# Designing a minibinder for a CBS domain-containing protein

Target sequence: MKTQDIMTSHVETITPTESTKDAAVKMRNLHIGALLVVDAGQLVGIITDRDICCKVIATGRDAVMTQVKEVMITDVTTCFDDQDITDAAKIMAERHVRRVPILHHDNSLAGLLSIDDLARTSHDLAGTVLEANRPIH

Starting binder sequence: SFFSEMTDEELDAYIAEMEAARDISDSDYGRAMQLANTLFYGVPDDASPDSPEVKRVKRRLRRILRIAEKRGNERNRAIIERRLRELGQ

Here is the predicted structure of the unmutated complex.
Amino acid sequence: MKTQDIMTSHVETITPTESTKDAAVKMRNLHIGALLVVDAGQLVGIITDRDICCKVIATGRDAVMTQVKEVMITDVTTCFDDQDITDAAKIMAERHVRRVPILHHDNSLAGLLSIDDLARTSHDLAGTVLEANRPIH
Amino acid sequence: SFFSEMTDEELDAYIAEMEAARDISDSDYGRAMQLANTLFYGVPDDASPDSPEVKRVKRRLRRILRIAEKRGNERNRAIIERRLRELGQ
């Protein structure tokens, strides 16, 4: 079973020069916790509600004046659309990520794979990724 | 991810290998484009265009630009060219 078979293909995106306030508004309105950051069809980063909370709000920065590119993650763990979901889950566990963008081999965005997507197909794979992402105190 | 564990020397050697390849794989091409994104967005907005860090990023982007040109991908070529202009080419 391939990542493209189970992934979310309608992925919400934002551009790197939009404000982090606009990112937060989009997350709120769509009831989602993450946006893929896209520039001219190319994946350039990922931004989460936790990034905004921790990197903008907690540091006293102005969300209207802070651009997505200033707080987004740019060294993004990705998988290809034809990878086996077992290999993708292993990558997600090893890299400690709850979401992984899925790319076509030309580097264009194909979708997003999450723990929830895995759980609908394999509780064992979802459990593996979830355990690897458990907070450590 | 793939590039996060490389030294500068290893990274430059990898770029040179991709640049020299007669027929770069889709996977290596995708990695090169991801590297271009990471390099560009890793530069602080207030960085001097004359700083050693910005000069190194521009040098690496010019090499990756040749990879995109060789591939014939107009979208990726245009993005990298725009980014070089923004960095003070």

All structures here are predicted, and every effect on binding is computed from them rather than measured.

## Helix 2 and the N-terminal loop

Round 1 tries T38I in the binder's helix 2. According to the prediction, the variant binds better than the starting design. Threonine only grazes target T74, whereas isoleucine packs against both T74 and D75, suggesting that a larger nonpolar group fits this surface. Elsewhere, binder S4 gains a backbone hydrogen bond to target D75, and binder N76 loses its bond to target Q42. The variant becomes the parent, the design on which further swaps are made.

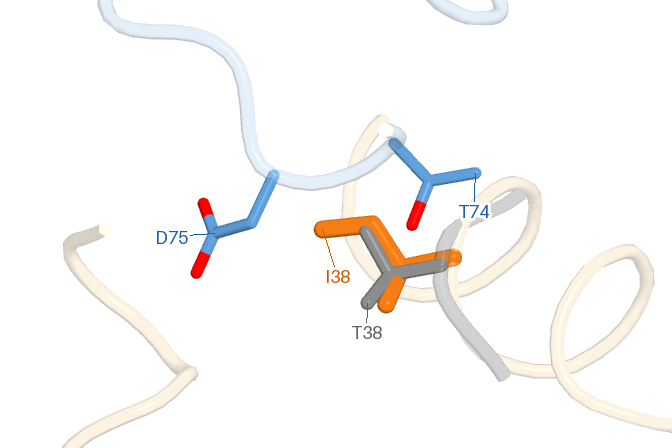
T38I beside target T74 and D75, with the old side chain gray, the new one orange and target residues blue. These views use one predicted model apiece and draw its polar contacts as dashes; only those that persist from model to model count as bonds in the text.

Round 2 tests Y41V, also in helix 2, and its predicted binding is judged worse than the parent's. Tyrosine lies against target P16, V44, K69 and M72 and hydrogen-bonds to D39. Valine keeps only V44 and M72, so it is probably too short to span this patch. Y41 stays.

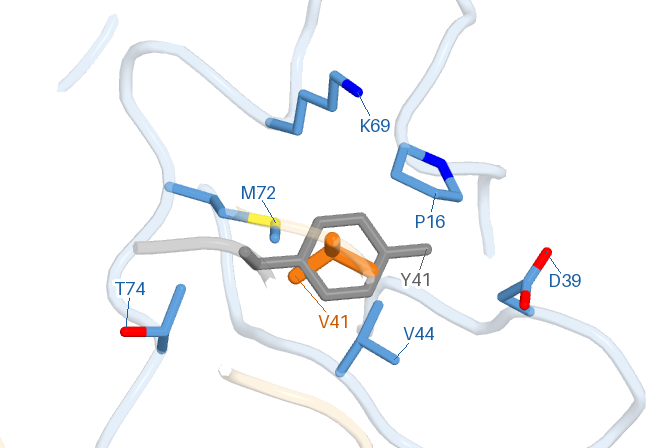
Y41V with target P16, D39, V44, K69, M72 and T74.

In round 3, grafting F2T onto the parent's N-terminal loop leaves its modelled grip about the same. Phenylalanine hydrogen-bonds to target D75 through its backbone, while threonine just brushes D75 and R95. Neither the ring nor that bond appears essential. The parent is kept.

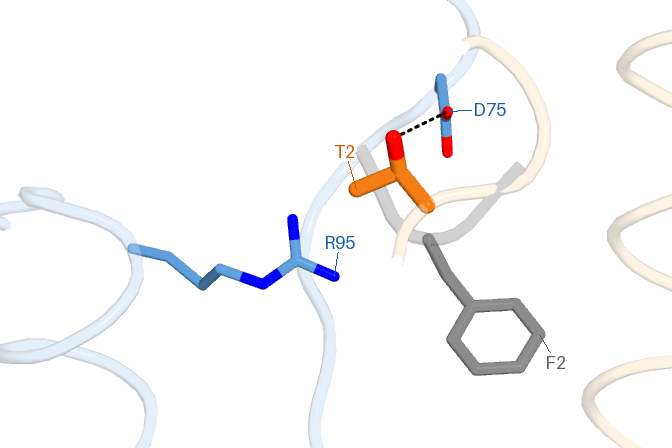
F2T near target D75 and R95.

Round 4 pairs S1R+F2Y, a combination predicted to be roughly neutral for binding. Arginine gives up serine's faint contact with target D75 and T77 and finds no lasting partner. Tyrosine rests against target D75 and R95 and hydrogen-bonds to T77, while binder S4 gains a bond to D75. The added contacts bring no net benefit, and neither swap is retained.

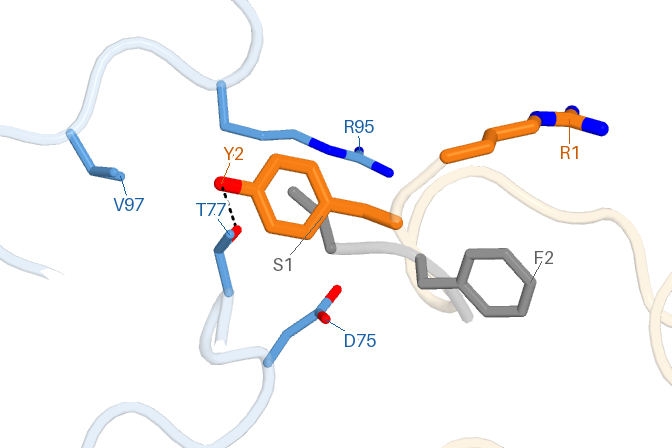
S1R+F2Y with target D75, T77, R95 and V97.

## Helices 2 and 4

Round 5 introduces G30D in helix 2. The prediction has it binding far worse than the parent. Glycine sits in light contact with target F80, H105 and N107, and with aspartate the binder cannot be placed reliably. There may be no room for a side chain here. The swap is dropped.

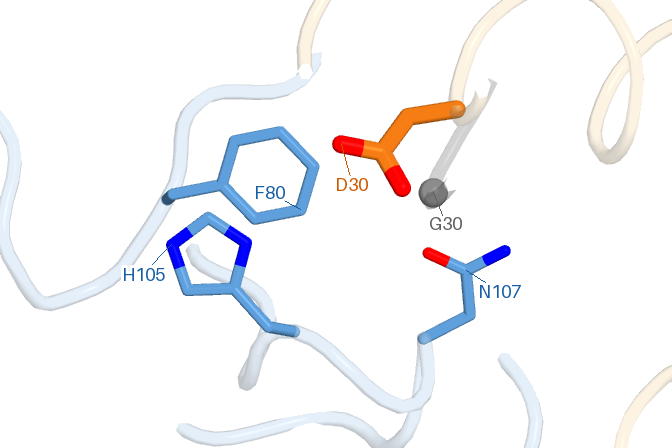
G30D with target F80, H105 and N107.

Round 6 compares Y41R with the parent, and its computed binding is much worse. No dependable complex emerges, so arginine's contacts are unknown. Taken with Y41V, this suggests that the largely nonpolar patch around target P16, V44 and M72 favors a broad ring over a short branch or a flexible, charged chain. Y41 remains.

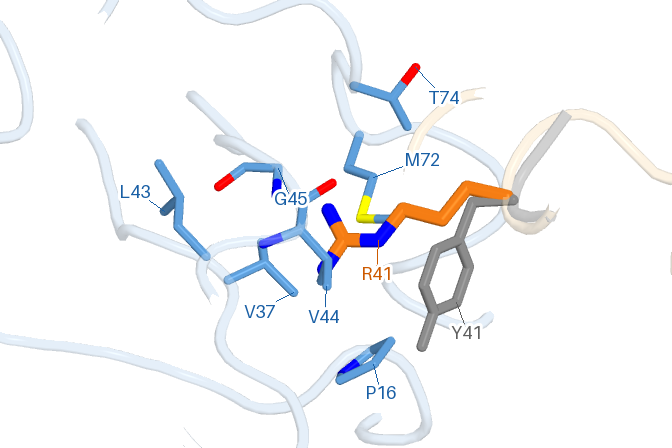
Y41R laid onto the parent's pose, with target P16, V37, L43, V44, G45, M72 and T74.

Round 7 grafts R75I onto the binder's helix 4, with little change in predicted grip. Arginine hydrogen-bonds to the backbone of target A40, whereas isoleucine only skims A40 and Q42. Binder S4 also loses its backbone bond to target D75. The bond to A40 seems dispensable, but the swap offers no advantage and is set aside.

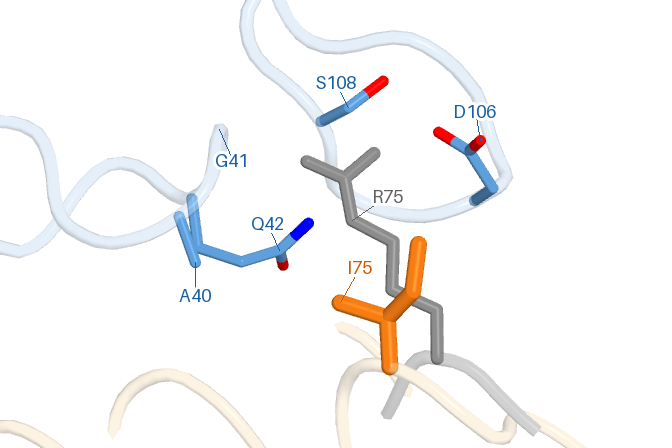
R75I near target A40, G41, Q42, D106 and S108.

In round 8, G30S is predicted to be strongly detrimental to binding. Like aspartate, serine leaves the binder without a trustworthy placement. Since serine is small and uncharged, crowding against target F80, H105 and N107 explains both results better than charge does. G30 is kept.

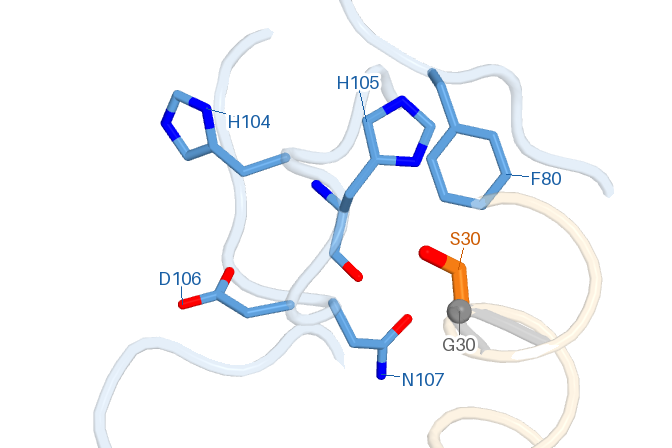
G30S laid onto the parent's pose, with target F80, H104, H105, D106 and N107.

Round 9 combines R31Y+R75N, in helices 2 and 4. According to the prediction, the pair binds better than the parent. Y31 packs against target F80, which arginine hardly reached, and N75 preserves the bond to the backbone of target A40.

Helix 2's other contacts shift too. Binder Y29 meets target D106, binder G30 forms a backbone-to-backbone hydrogen bond with target H105, and binder Q34 trades its bond to target V76 for packing against L103. Target D75 loses its backbone bond from binder S4 and its packing with binder I38. The aromatic pairing is a plausible source of the gain, but neither swap is tested alone. Both are carried forward.

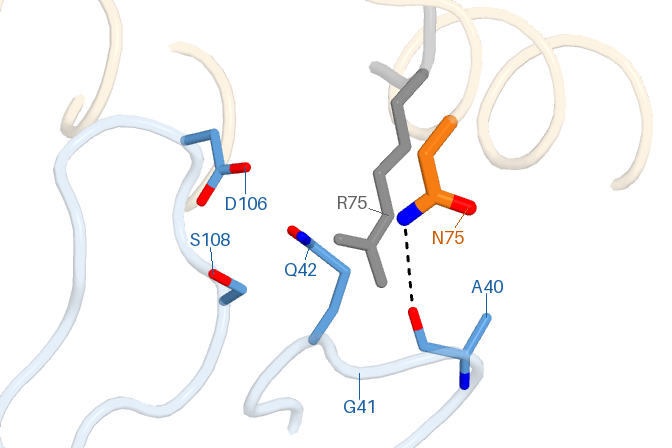
R75N with target A40, G41, Q42, D106 and S108.

Round 10 tests Q34R in helix 2, and its modelled binding is judged about equivalent to the parent's. Glutamine lies against target L103. Arginine instead makes a salt bridge with target D75 and a hydrogen bond to the backbone of V76. These may only offset the lost packing and the cost of drawing charged groups out of water. Q34 stays.

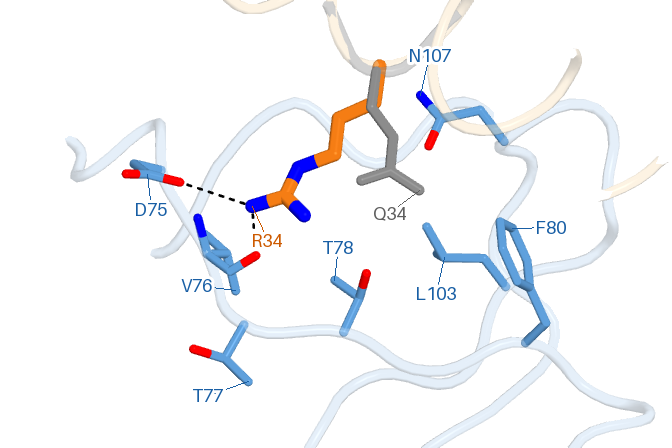
Q34R with target D75, V76, T77, T78, F80, L103 and N107.

## The loops and neighboring helix positions

Round 11 places D45N in the loop after helix 2, leaving the predicted grip essentially unchanged. Aspartate sits near the like-charged target E70, while asparagine lightly touches K69 and E70. Any repulsion is probably weak, or balanced by attraction to the lysine. The parent is unchanged.

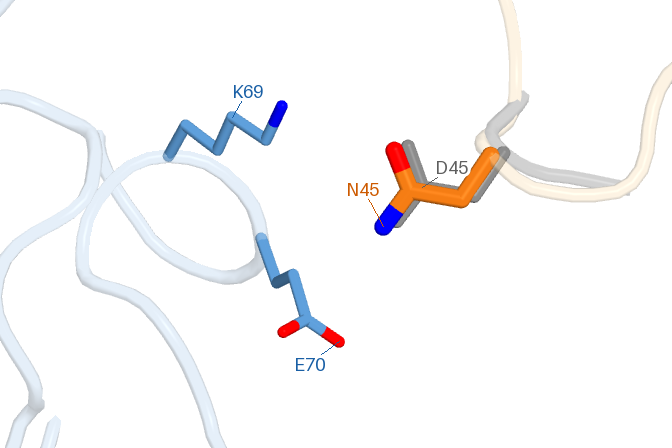
D45N beside target K69 and E70.

In round 12, I38Q is computed to be detrimental to binding. In this parent, isoleucine only grazes target T74 and D75. Glutamine grazes T74 alone, and binder Q34 loses its packing against target L103. These small differences explain little, though isoleucine now outdoes two polar residues, hinting at a nonpolar preference. I38 is kept.

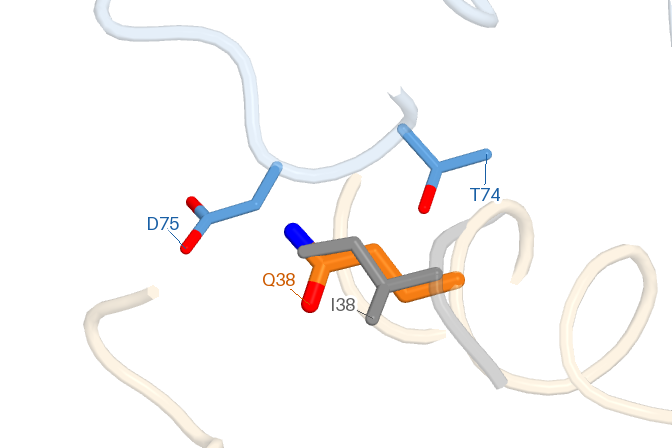
I38Q beside target T74 and D75.

Round 13 tries F2G, which is predicted to bind better than the parent. Phenylalanine has no lasting target contact by now, and glycine merely brushes target D75. However, binder F3 and S4 gain backbone hydrogen bonds to D75, and S4 adds a side-chain bond, while binder S1 loses its own. Glycine's flexibility may let the loop curl around the carboxylate in a way that threonine and tyrosine do not. This variant becomes the parent.

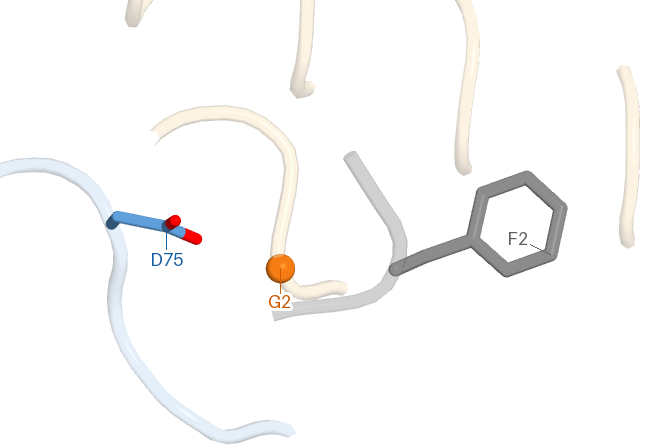
F2G next to target D75.

Round 14 tests R83Y in helix 4, and its predicted binding is judged better than the parent's. Arginine's salt bridge with target D39 gives way to slight contact between tyrosine and target D39 and V44. The contacts do not explain the gain, though binder R82 may already satisfy that aspartate. Y83 is carried forward.

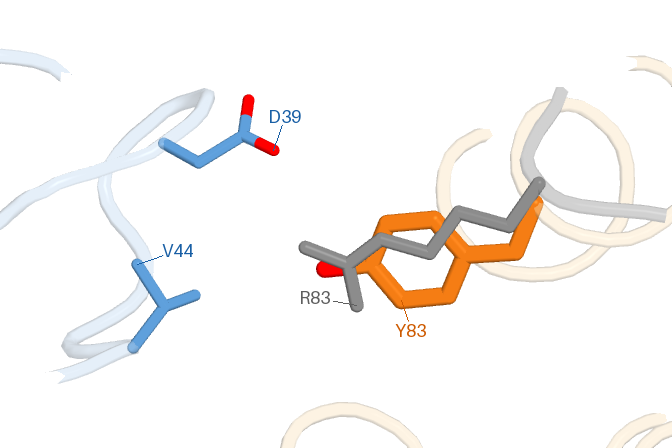
R83Y with target D39 and V44.

In round 15, grafting S1P onto the parent leaves its modelled grip much as it was. Serine hydrogen-bonds to target D75 in this parent, and proline makes no stable contact. That bond seems expendable, perhaps because binder F3 and S4 also hold D75. The swap is not retained.

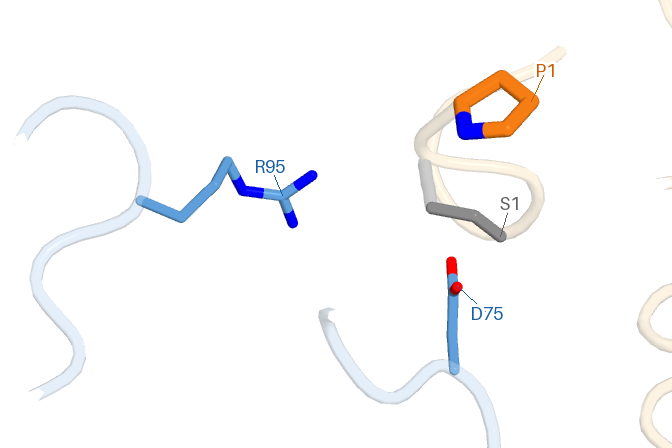
S1P near target D75 and R95.

Round 16 tries N75H in helix 4, which is predicted to be about neutral. Asparagine now only brushes target A40 and Q42, while histidine packs against A40 and hydrogen-bonds to its backbone. As with R75I, that bond appears to matter little. N75 stays.

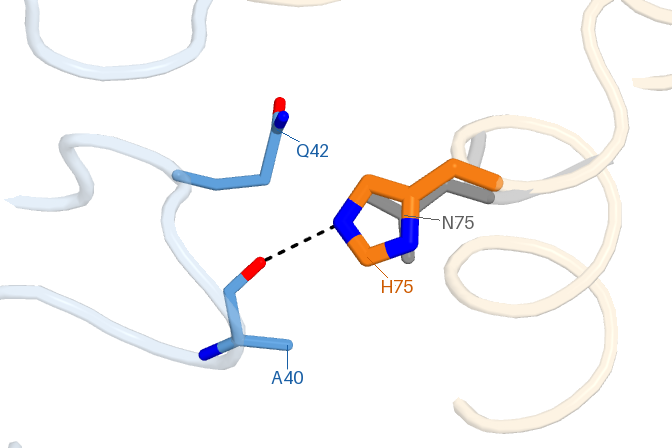
N75H beside target A40 and Q42.

Round 17 introduces Y83M. According to the prediction, it binds worse than the parent. Methionine loses tyrosine's light touch on target D39 and V44, although binder M33 and Q34 gain packing against target D106 and L103, respectively. A rigid ring may sit here better than the flexible methionine or arginine, but the contacts give thin support. Y83 remains.

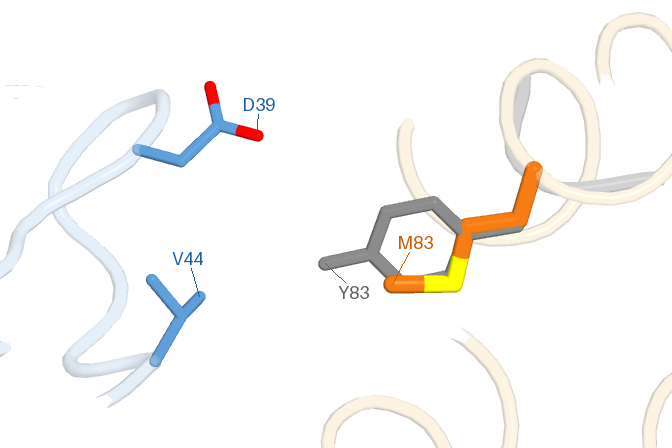
Y83M with target D39 and V44.

Round 18 compares S1G+N37R with the parent, and its computed binding is far worse. Glycine exchanges serine's bond to target D75 for faint contacts with D75, V76, T77 and R95. In helix 2, arginine keeps asparagine's bond to the backbone of target L43 and its packing against V44, adding packing against L43 and a bond to N107. Binder Q34 and Y41 gain contact with target L103 and T74, while binder D45 loses a salt bridge to target K69.

These contacts do not account for so large a drop. Since S1P is tolerated, a bulky charge at position 37 is the likelier cause, but neither swap is isolated. Both are dropped.

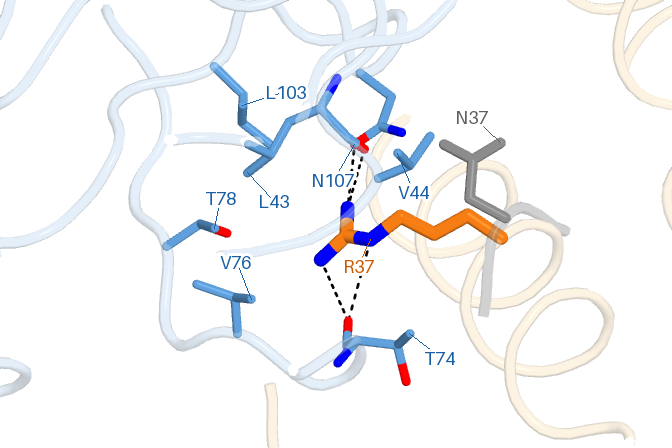
N37R with target L43, V44, T74, V76, T78, L103 and N107.

## The whole interface

The best design is the round 14 variant, which carries F2G+R31Y+T38I+R75N+R83Y. It is predicted to bind far better than the starting design, with a confidently modelled interface.

Final binder sequence: SGFSEMTDEELDAYIAEMEAARDISDSDYGYAMQLANILFYGVPDDASPDSPEVKRVKRRLRRILRIAEKRGNENNRAIIERYLRELGQ

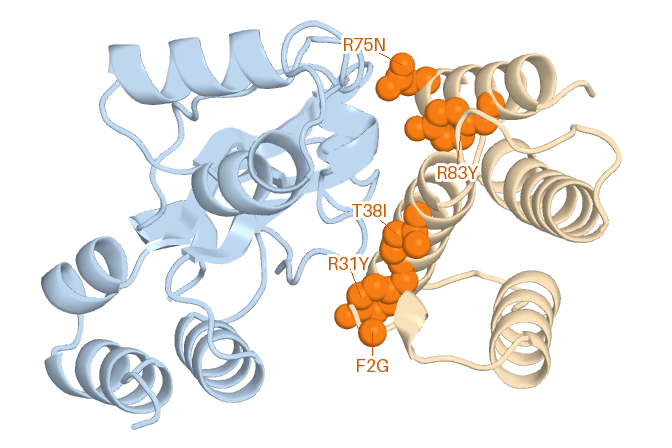
The final complex, with the target pale blue, the binder pale orange and side chains that differ from the start as orange spheres.

The predictions favor an interface built on binder helix 2. Position 41 suits tyrosine, which covers target P16, V44, K69 and M72 and bonds to D39. Position 30 suits glycine, with its backbone against target H105. Position 38 favors nonpolar isoleucine by target D75. Y31 against target F80 and N37 bonded to the backbone of target L43 are worth keeping, though the evidence for each comes from paired swaps.

On the flanks, the predictions favor glycine at binder position 2, with F3 and S4 bonding to target D75, and tyrosine at binder position 83. Binder I79, against target A40 and Q42, and binder R82, paired with target D39, also contribute contacts but are untested. Binder positions 1, 34, 45 and 75 each tolerate a change.

The predictions argue against even a small side chain at binder position 30, valine or arginine at 41, polar residues at 38, methionine at 83 and, less certainly, arginine at 37. Close fit seems to matter more to this target than extra hydrogen bonds or salt bridges.